Mutating a nanobody against a DUF2358 domain-containing protein

The target is a DUF2358 domain-containing protein from Cyanobacteriota: MDILEQIRLDYERFPYDQSYHLYAEDVYFKDPLNQFRGVDRYRRMISFISHWFKDVDLQLHGIDYSSPSQIDTRWTLSWIAPVPWQPRMRIPGRSELGLGDDGKVISHIDYWDCSRLSVLKQLFAWRA

The starting nanobody binder, numbered sequentially along its chain: QVQLVESGGGLVQAGGSLKVSCAASGRTSSIAIMAWFRQAPGKEREFVSGIVRDGLAVYADSVKGRFTISRDNTKNTVSLQMDSLKPEDTAVYYCAAFVSPGDFGWPYVTPVYWGQGTQVTVSS

Predicted complex (target, then binder):
């Protein structure tokens, strides 16, 4: 199974049974709020999502190589936040997956197609 | 776990100002968001303001421009400066903390922790 098909399956089953073997042990991860190295830290982030987020849905809109060494994805992540008023969170975004010489993911960078303020407002969605 | 203690509530005349504060203790390094909610007699608890670690803040429309939230990460405190107070601001004000174990960013929050509340009364 090629890497694009493994990533498609990972999106379908997110946050469960992710293909961590595709990632370099010291992978660089960045999103608008987090920056770290290490596939172990990435696993812990996914494990946190699986434990606390309800009704998680990671919808893949597109996946392709943007270069021989980079895979780009476009997606929408939604979930119910674990707070008493249960807001439905929605973040449209994209990822840049950089590949190393051995074909493993050495960088994973997420971008949001919405502002940090808009996400914070969603968390405190006022029912007016 | 996280414990929250509010202070600074009291009685104030309409048009006046008051500052409420909240001190967090326990596993405070995991607190991603601190917020204020309020509950008036006979009403549901409502959001007032929230602030993330780097200072990004949101406000309910009813308090925007009159209230200012601030956060001191070294003291693990959040404060709400309330100016131009109105009788309808009368409520118990509750501090809330939203934690994210493992230092993940604030969309990765767990269930909220609440303080005991502090009474704010605005007389006309």
């Amino acid at each position: 199974m090629d890497i694009l098909e493994q990533i498609r399956l990972d999106y379908e089953r997110f946050p469960y049974d992710q293909s961590y073997h595709l990632y370099a042990e010291d992978v660089y991860f960045k999103d608008p709020l987090n920056q770290f190295r290490g596939v172990d830290r990435y696993r812990r982030m996914i494990s946190f999502i699986s434990h606390w987020f309800k009704d998680v849905d990671l919808q893949l809109h597109g996946i392709d190589y943007s270069s021989p060494s980079q895979i780009d994805t476009r997606w929408t992540l939604s979930w119910i936040a674990p707070v008493p008023w249960q807001p439905r969170m929605r973040i449209p975004g994209r990822s840049e997956l950089g590949l190393g010489d051995d074909g493993k993911v050495i960088s994973h960078i997420d971008y949001w197609d919405c502002s940090r303020l808009s996400v914070l407002k969603q968390l405190f969605a006022w029912r007016a | 776990q996280v414990q929250l203690v509010e202070s600074g509530g009291g009685l104030v005349q309409a048009g006046g100002s008051l500052k409420v504060s909240c001190a967090a203790s326990g596993r405070t390094s995991s607190i991603a968001i601190m917020a204020w909610f309020r509950q008036a007699p006979g009403k549901e608890r409502e959001f007032v303001s929230g602030i993330v670690r780097d200072g990004l803040a949101v406000y309910a429309d009813s308090v925007k421009g009159r209230f200012t939230i601030s956060r001191d990460n070294t003291k693990n405190t959040v404060s709400l400066q309330m100016d131009s107070l109105k009788p309808e601001d009368t409520a118990v004000y509750y501090c809330a903390a939203f934690v994210s174990p493992g230092d993940f960013g604030w969309p990765y929050v767990t269930p909220v922790y609440w303080g005991q509340g502090t009474q704010v009364t605005v007389s006309s």

All structures and binding changes here are computational predictions, not measurements.

Q: In the binder's CDR3, F98 touches target V83, W85 and F124, and P111 rests on target W52. Is binding predicted to be better after F98L and P111E, or not?

A: Better, yes, and this becomes the working design. L98 keeps target W85 and F124 and trades V83 for L123, while E111 leaves W52 and only grazes V83. Binder V109 and V112 gain target L123 and W85, respectively. The loop may settle more comfortably on this hydrophobic patch, but neither mutation can be credited alone.

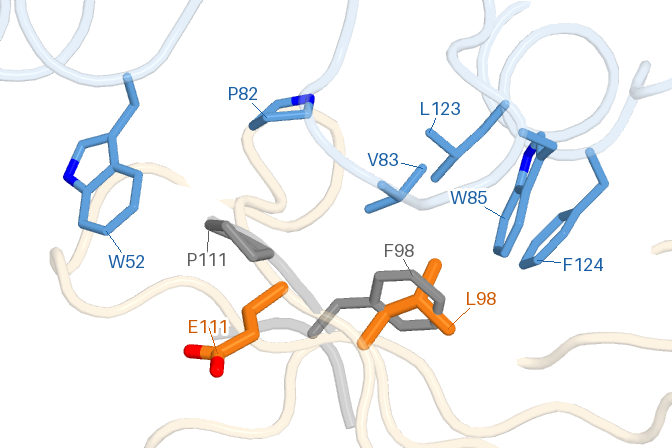
F98L and P111E near target W52, V83, W85, L123 and F124, with old side chains gray, new ones orange and target residues blue. Here and below, any dashes link polar atoms that lie close in one sampled model; only those that persist from model to model count as bonds in the text.

Q: In CDR2, binder G50 skims target F124, and L56 lies against target R116, L117 and L120. What happens to predicted binding in the G50N, L56Y variant?

A: It likely goes down, so both are dropped. N50 reaches target L120 and F124. Y56 hydrogen-bonds to R116 but gives up L117 and L120, and binder D54 loses its salt bridge to R116. Those losses, or a polar amide against greasy side chains, could explain the decline.

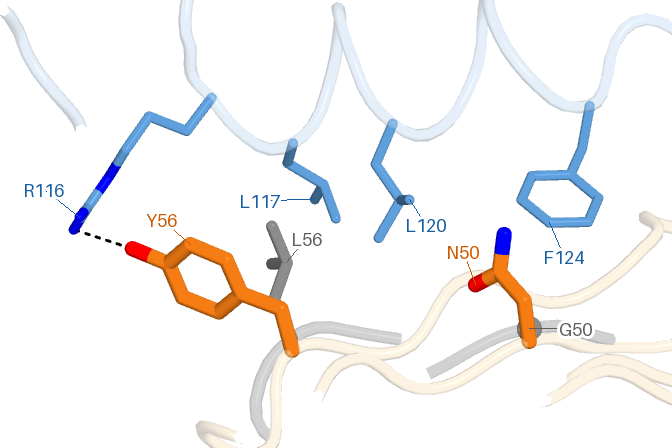
G50N and L56Y with target R116, L117, L120 and F124.

Q: Binder F104, in CDR3, touches target M45 and F48 and makes a backbone hydrogen bond to target N34. Might F104N make this a weaker binder in the model?

A: Not weaker, just equivalent, and the working design stands. N104 keeps the backbone bond and F48, loses M45 and hydrogen-bonds to target R41. The polar contact may offset the lost packing.

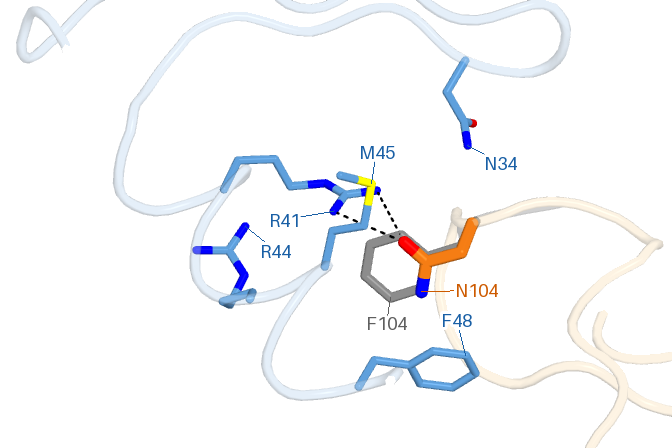
F104N with target N34, R41, M45 and F48.

Q: Does F104L, which puts an aliphatic side chain in place of that same ring beside target M45 and F48, hurt predicted binding?

A: No, it is essentially unchanged, and F104 stays. L104 preserves those contacts and the backbone bond to target N34, while binder D103 gains a salt bridge to target R41. Both substitutions suggest that the ring is dispensable.

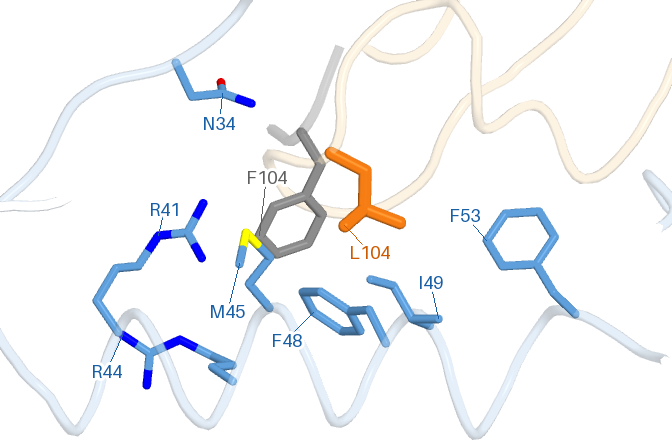
F104L with target N34, R41, M45 and F48.

Q: Binder A57, in CDR2, only brushes target L117 and L120, while V109, in CDR3, touches target L123. True or false: A57W with V109W changes predicted binding very little.

A: False; it deteriorates, and the pair is discarded. W57 still hardly meets the target, and W109 adds target V83. However, binder L98 loses target W85, and binder P107 loses target L33 and V119. The bulk at 109 may displace its neighbours, though W57 could also contribute.

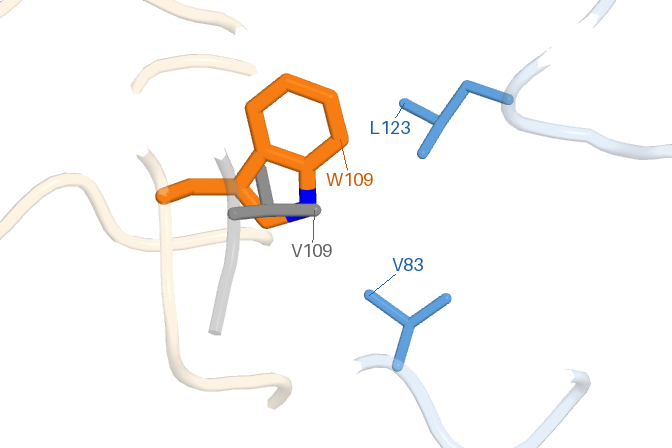
V109W with target V83 and L123.

Q: Binder V58, in CDR2, sits against L120 and K121 of a target helix. Would V58L be expected to strengthen the grip?

A: No, binding stays roughly where it was, and V58 remains. L58 also reaches target F124, and binder K64 is no longer close to the like-charged target K121. Both changes look helpful, so the contacts do not explain the flat result.

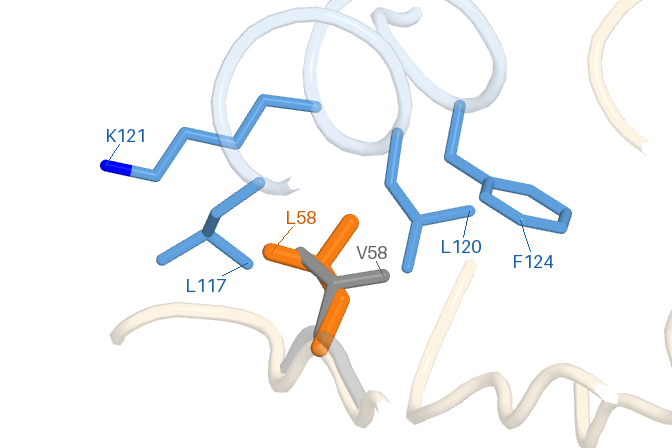
V58L with target L120, K121 and F124.

Q: Binder W106, in CDR3, nestles among target L33, R116, V119 and L120. Is predicted binding better after W106F, or not?

A: Not better; unchanged, so W106 is retained. F106 touches the same target residues, suggesting that a smaller aromatic ring covers this mostly hydrophobic site adequately.

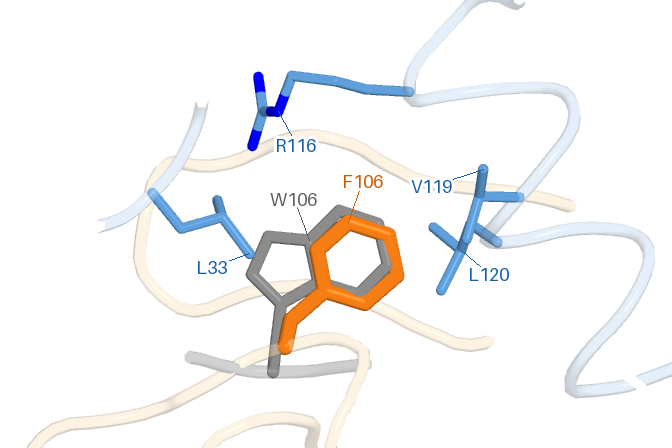
W106F with target L33, R116, V119 and L120.

Q: What happens to predicted binding in the W106V variant, where valine replaces the tryptophan lying among target L33, R116, V119 and L120?

A: It likely goes down, and the mutation is set aside. V106 loses target R116 and V119 and scarcely reaches L33 and L120. Since phenylalanine is tolerated, the site appears to need a large hydrophobic side chain, and valine is probably too short.

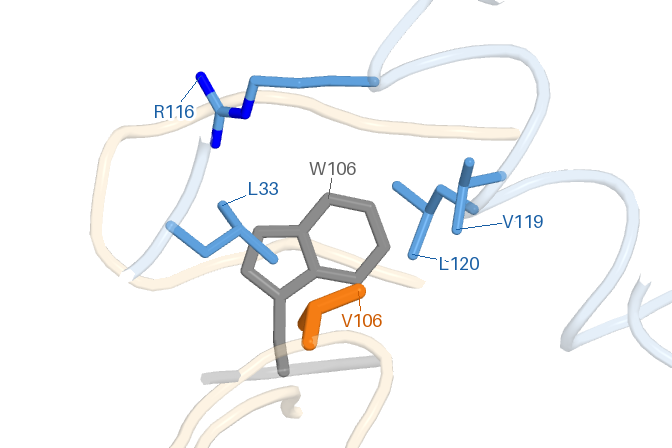
W106V with target L33, R116, V119 and L120.

Q: Binder A35, in CDR1, touches target F124, and V112, in CDR3, lies along the target loop of V83, P84 and W85. Might A35W with V112Y make this a weaker binder in the model?

A: Yes, a far weaker one, and neither is kept. W35 contacts target W85, F124 and W126, but binder framework residue F37 loses W85 and F124. Y112 retains only target P84. The large rings plausibly crowd out existing packing, although the damage cannot be divided between them.

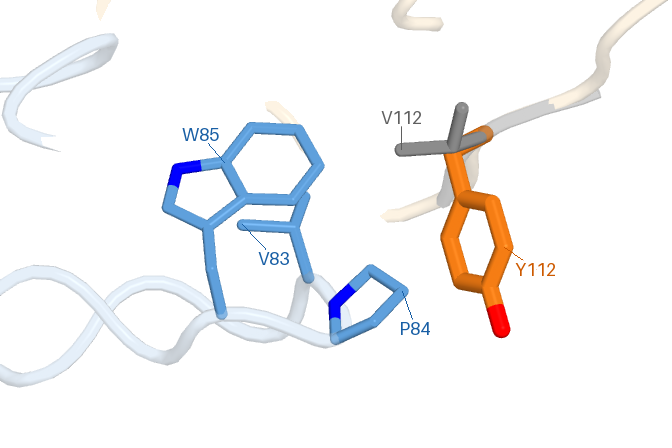
V112Y with target V83, P84 and W85.

Q: In CDR3, binder P101 touches target F48, and T110 touches target F48, W52 and F53. Does P101V with T110Y hurt predicted binding?

A: Yes, it hurts, and the working design stands. V101 shifts to target W52, and Y110 leaves the aromatic cluster for target V83 and L123. Binder V109 moves from target L123 to F48. The loop seems to rearrange, perhaps because it loses proline's rigidity or cannot fit tyrosine where threonine sat.

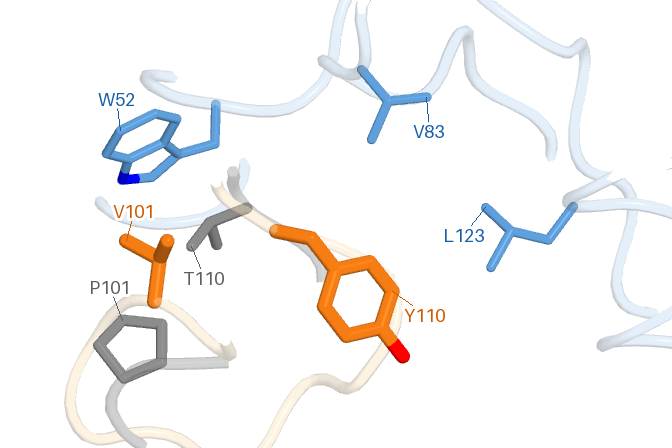
P101V and T110Y with target W52, V83 and L123, the old binder laid onto the new pose.

Q: Binder D103, in CDR3, makes only glancing contact with target N34 and R41. True or false: D103S changes predicted binding very little.

A: True, and D103 stays. S103 merely skirts target N34. The aspartate is hardly engaged, which probably explains why removing its charge costs so little.

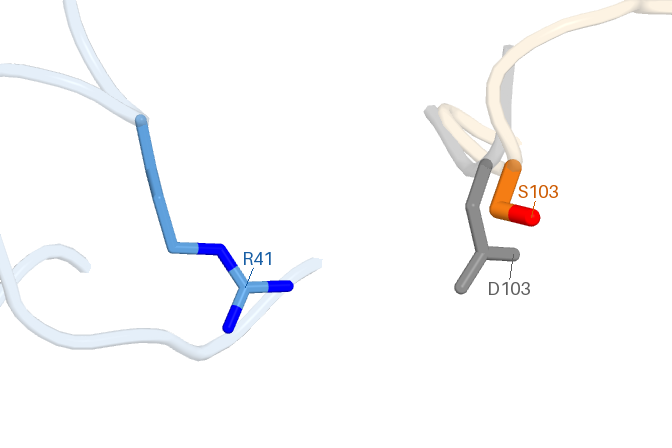
D103S near target R41.

Q: Binder P107, in CDR3, contacts target L33, W112 and V119. Would P107L be expected to strengthen the grip?

A: Yes, it strengthens predicted binding and joins the working design. L107 keeps those contacts and adds W79, on a target strand. Binder Y108 gives up W79 and gains target M45 and I49. Leucine's longer reach probably fills this hydrophobic pocket better, and removing proline may also let the loop adjust.

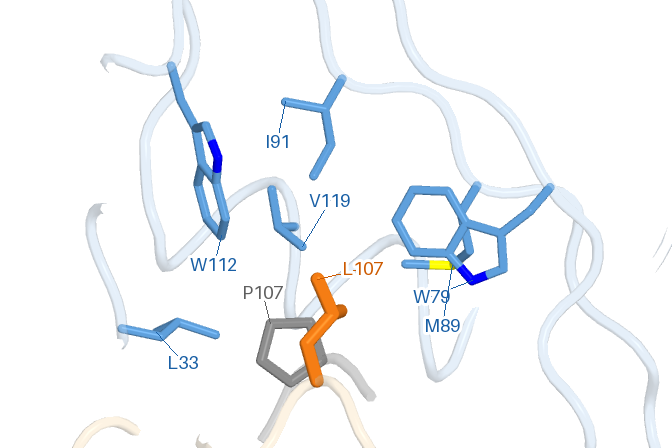
P107L with target L33, W79, M89, I91, W112 and V119.

Q: Binder G102, in CDR3, lies just within reach of target F48. Is predicted binding better after G102Q, or not?

A: Not better; about the same, so glycine remains. Q102 rests against target F48, but a flexible polar side chain may gain little from lying on that ring.

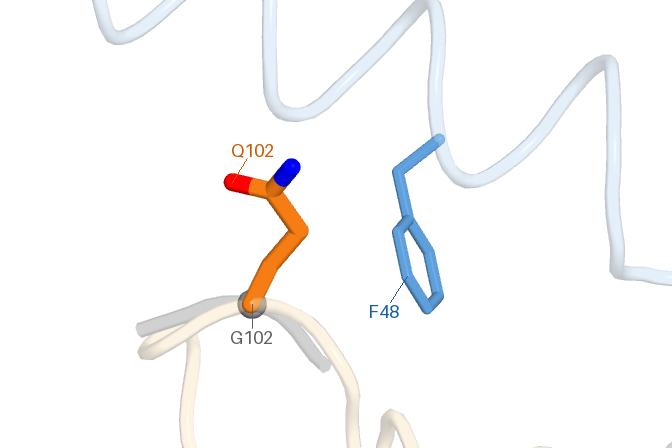
G102Q with target F48.

Q: In CDR3, binder L98 touches target W85 and F124, and T110 touches target F48 and W52. What happens to predicted binding in the L98Y, T110L variant?

A: It likely goes down, so both are dropped. Y98 swaps target W85 for V83, while L110 keeps threonine's partners. Binder V112 also loses target W85, and binder L107 loses target V119. Poorer packing around W85 is a plausible cause, but neither mutation is tested alone.

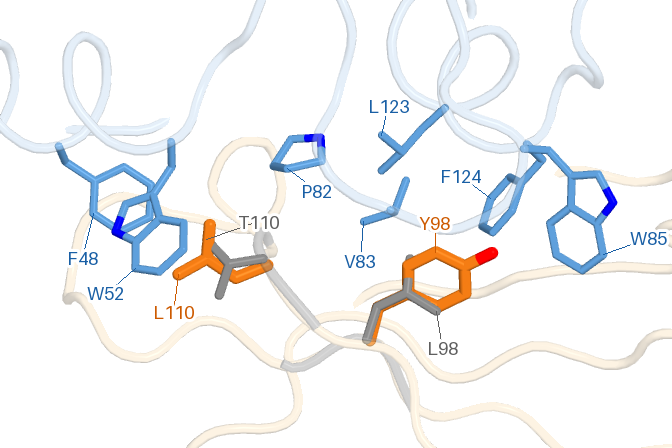
L98Y and T110L with target F48, W52, V83, W85 and F124.

Q: In CDR3, binder D103 now has a backbone hydrogen bond to target R41, and V109 touches target L123. Might D103E with V109Y make this a weaker binder in the model?

A: Yes, a weaker binder, and the pair is not kept. E103 forms salt bridges with target R41 and R44, and Y109 adds target P82 and V83. Yet binder L98 loses target W85 and F124, and binder F104 loses its backbone bond to target N34. As with V109W, a ring at 109 may push L98 off its patch, though both variants carry a second mutation.

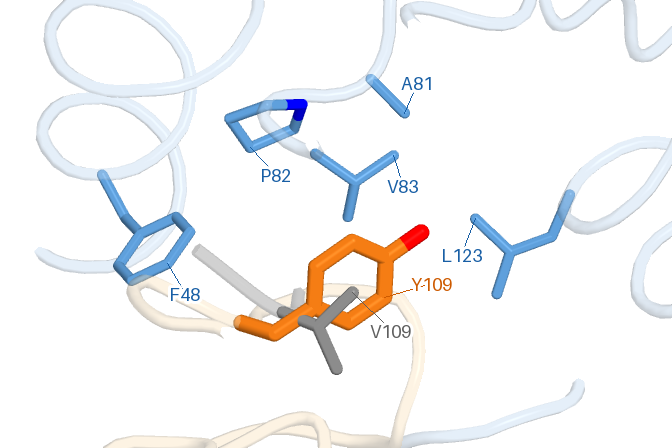
V109Y with target P82, V83 and L123.

The best design overall carries F98L, P111E and P107L. It is predicted to bind far better than the starting nanobody, with a confidently modelled interface: QVQLVESGGGLVQAGGSLKVSCAASGRTSSIAIMAWFRQAPGKEREFVSGIVRDGLAVYADSVKGRFTISRDNTKNTVSLQMDSLKPEDTAVYYCAALVSPGDFGWLYVTEVYWGQGTQVTVSS

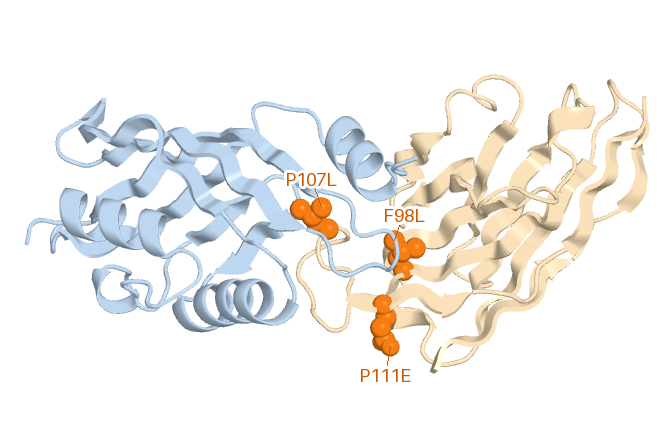
The final complex, with the target pale blue, the binder pale orange and the side chains that differ from the start as orange spheres.

For this target, the predictions favor well-fitted hydrophobic side chains, especially in CDR3. The pocket around target L33, W79, W112 and V119 prefers leucine to proline at binder 107. Beside it, binder 106 needs a large side chain such as tryptophan or phenylalanine. Target W85 and F124 are served by binder F37 and L98, with compact A35 and V112 nearby. Binder P101, F104, Y108 and T110 cover the region around target F48, although 104 also accepts leucine or asparagine. In CDR2, L56 and V58 line the target helix at L120, and D54 pairs with target R116.

The tested changes at binder 58, 102 and 104, and serine at 103, make little predicted difference. The predictions argue against shrinking binder 106 to valine. They also disfavor variants that introduce large rings at binder 35, 56, 57, 98, 109, 110 or 112, although that evidence comes entirely from paired mutations. In those variants, new contacts or salt bridges repeatedly come with the loss of existing hydrophobic packing, which appears to matter more.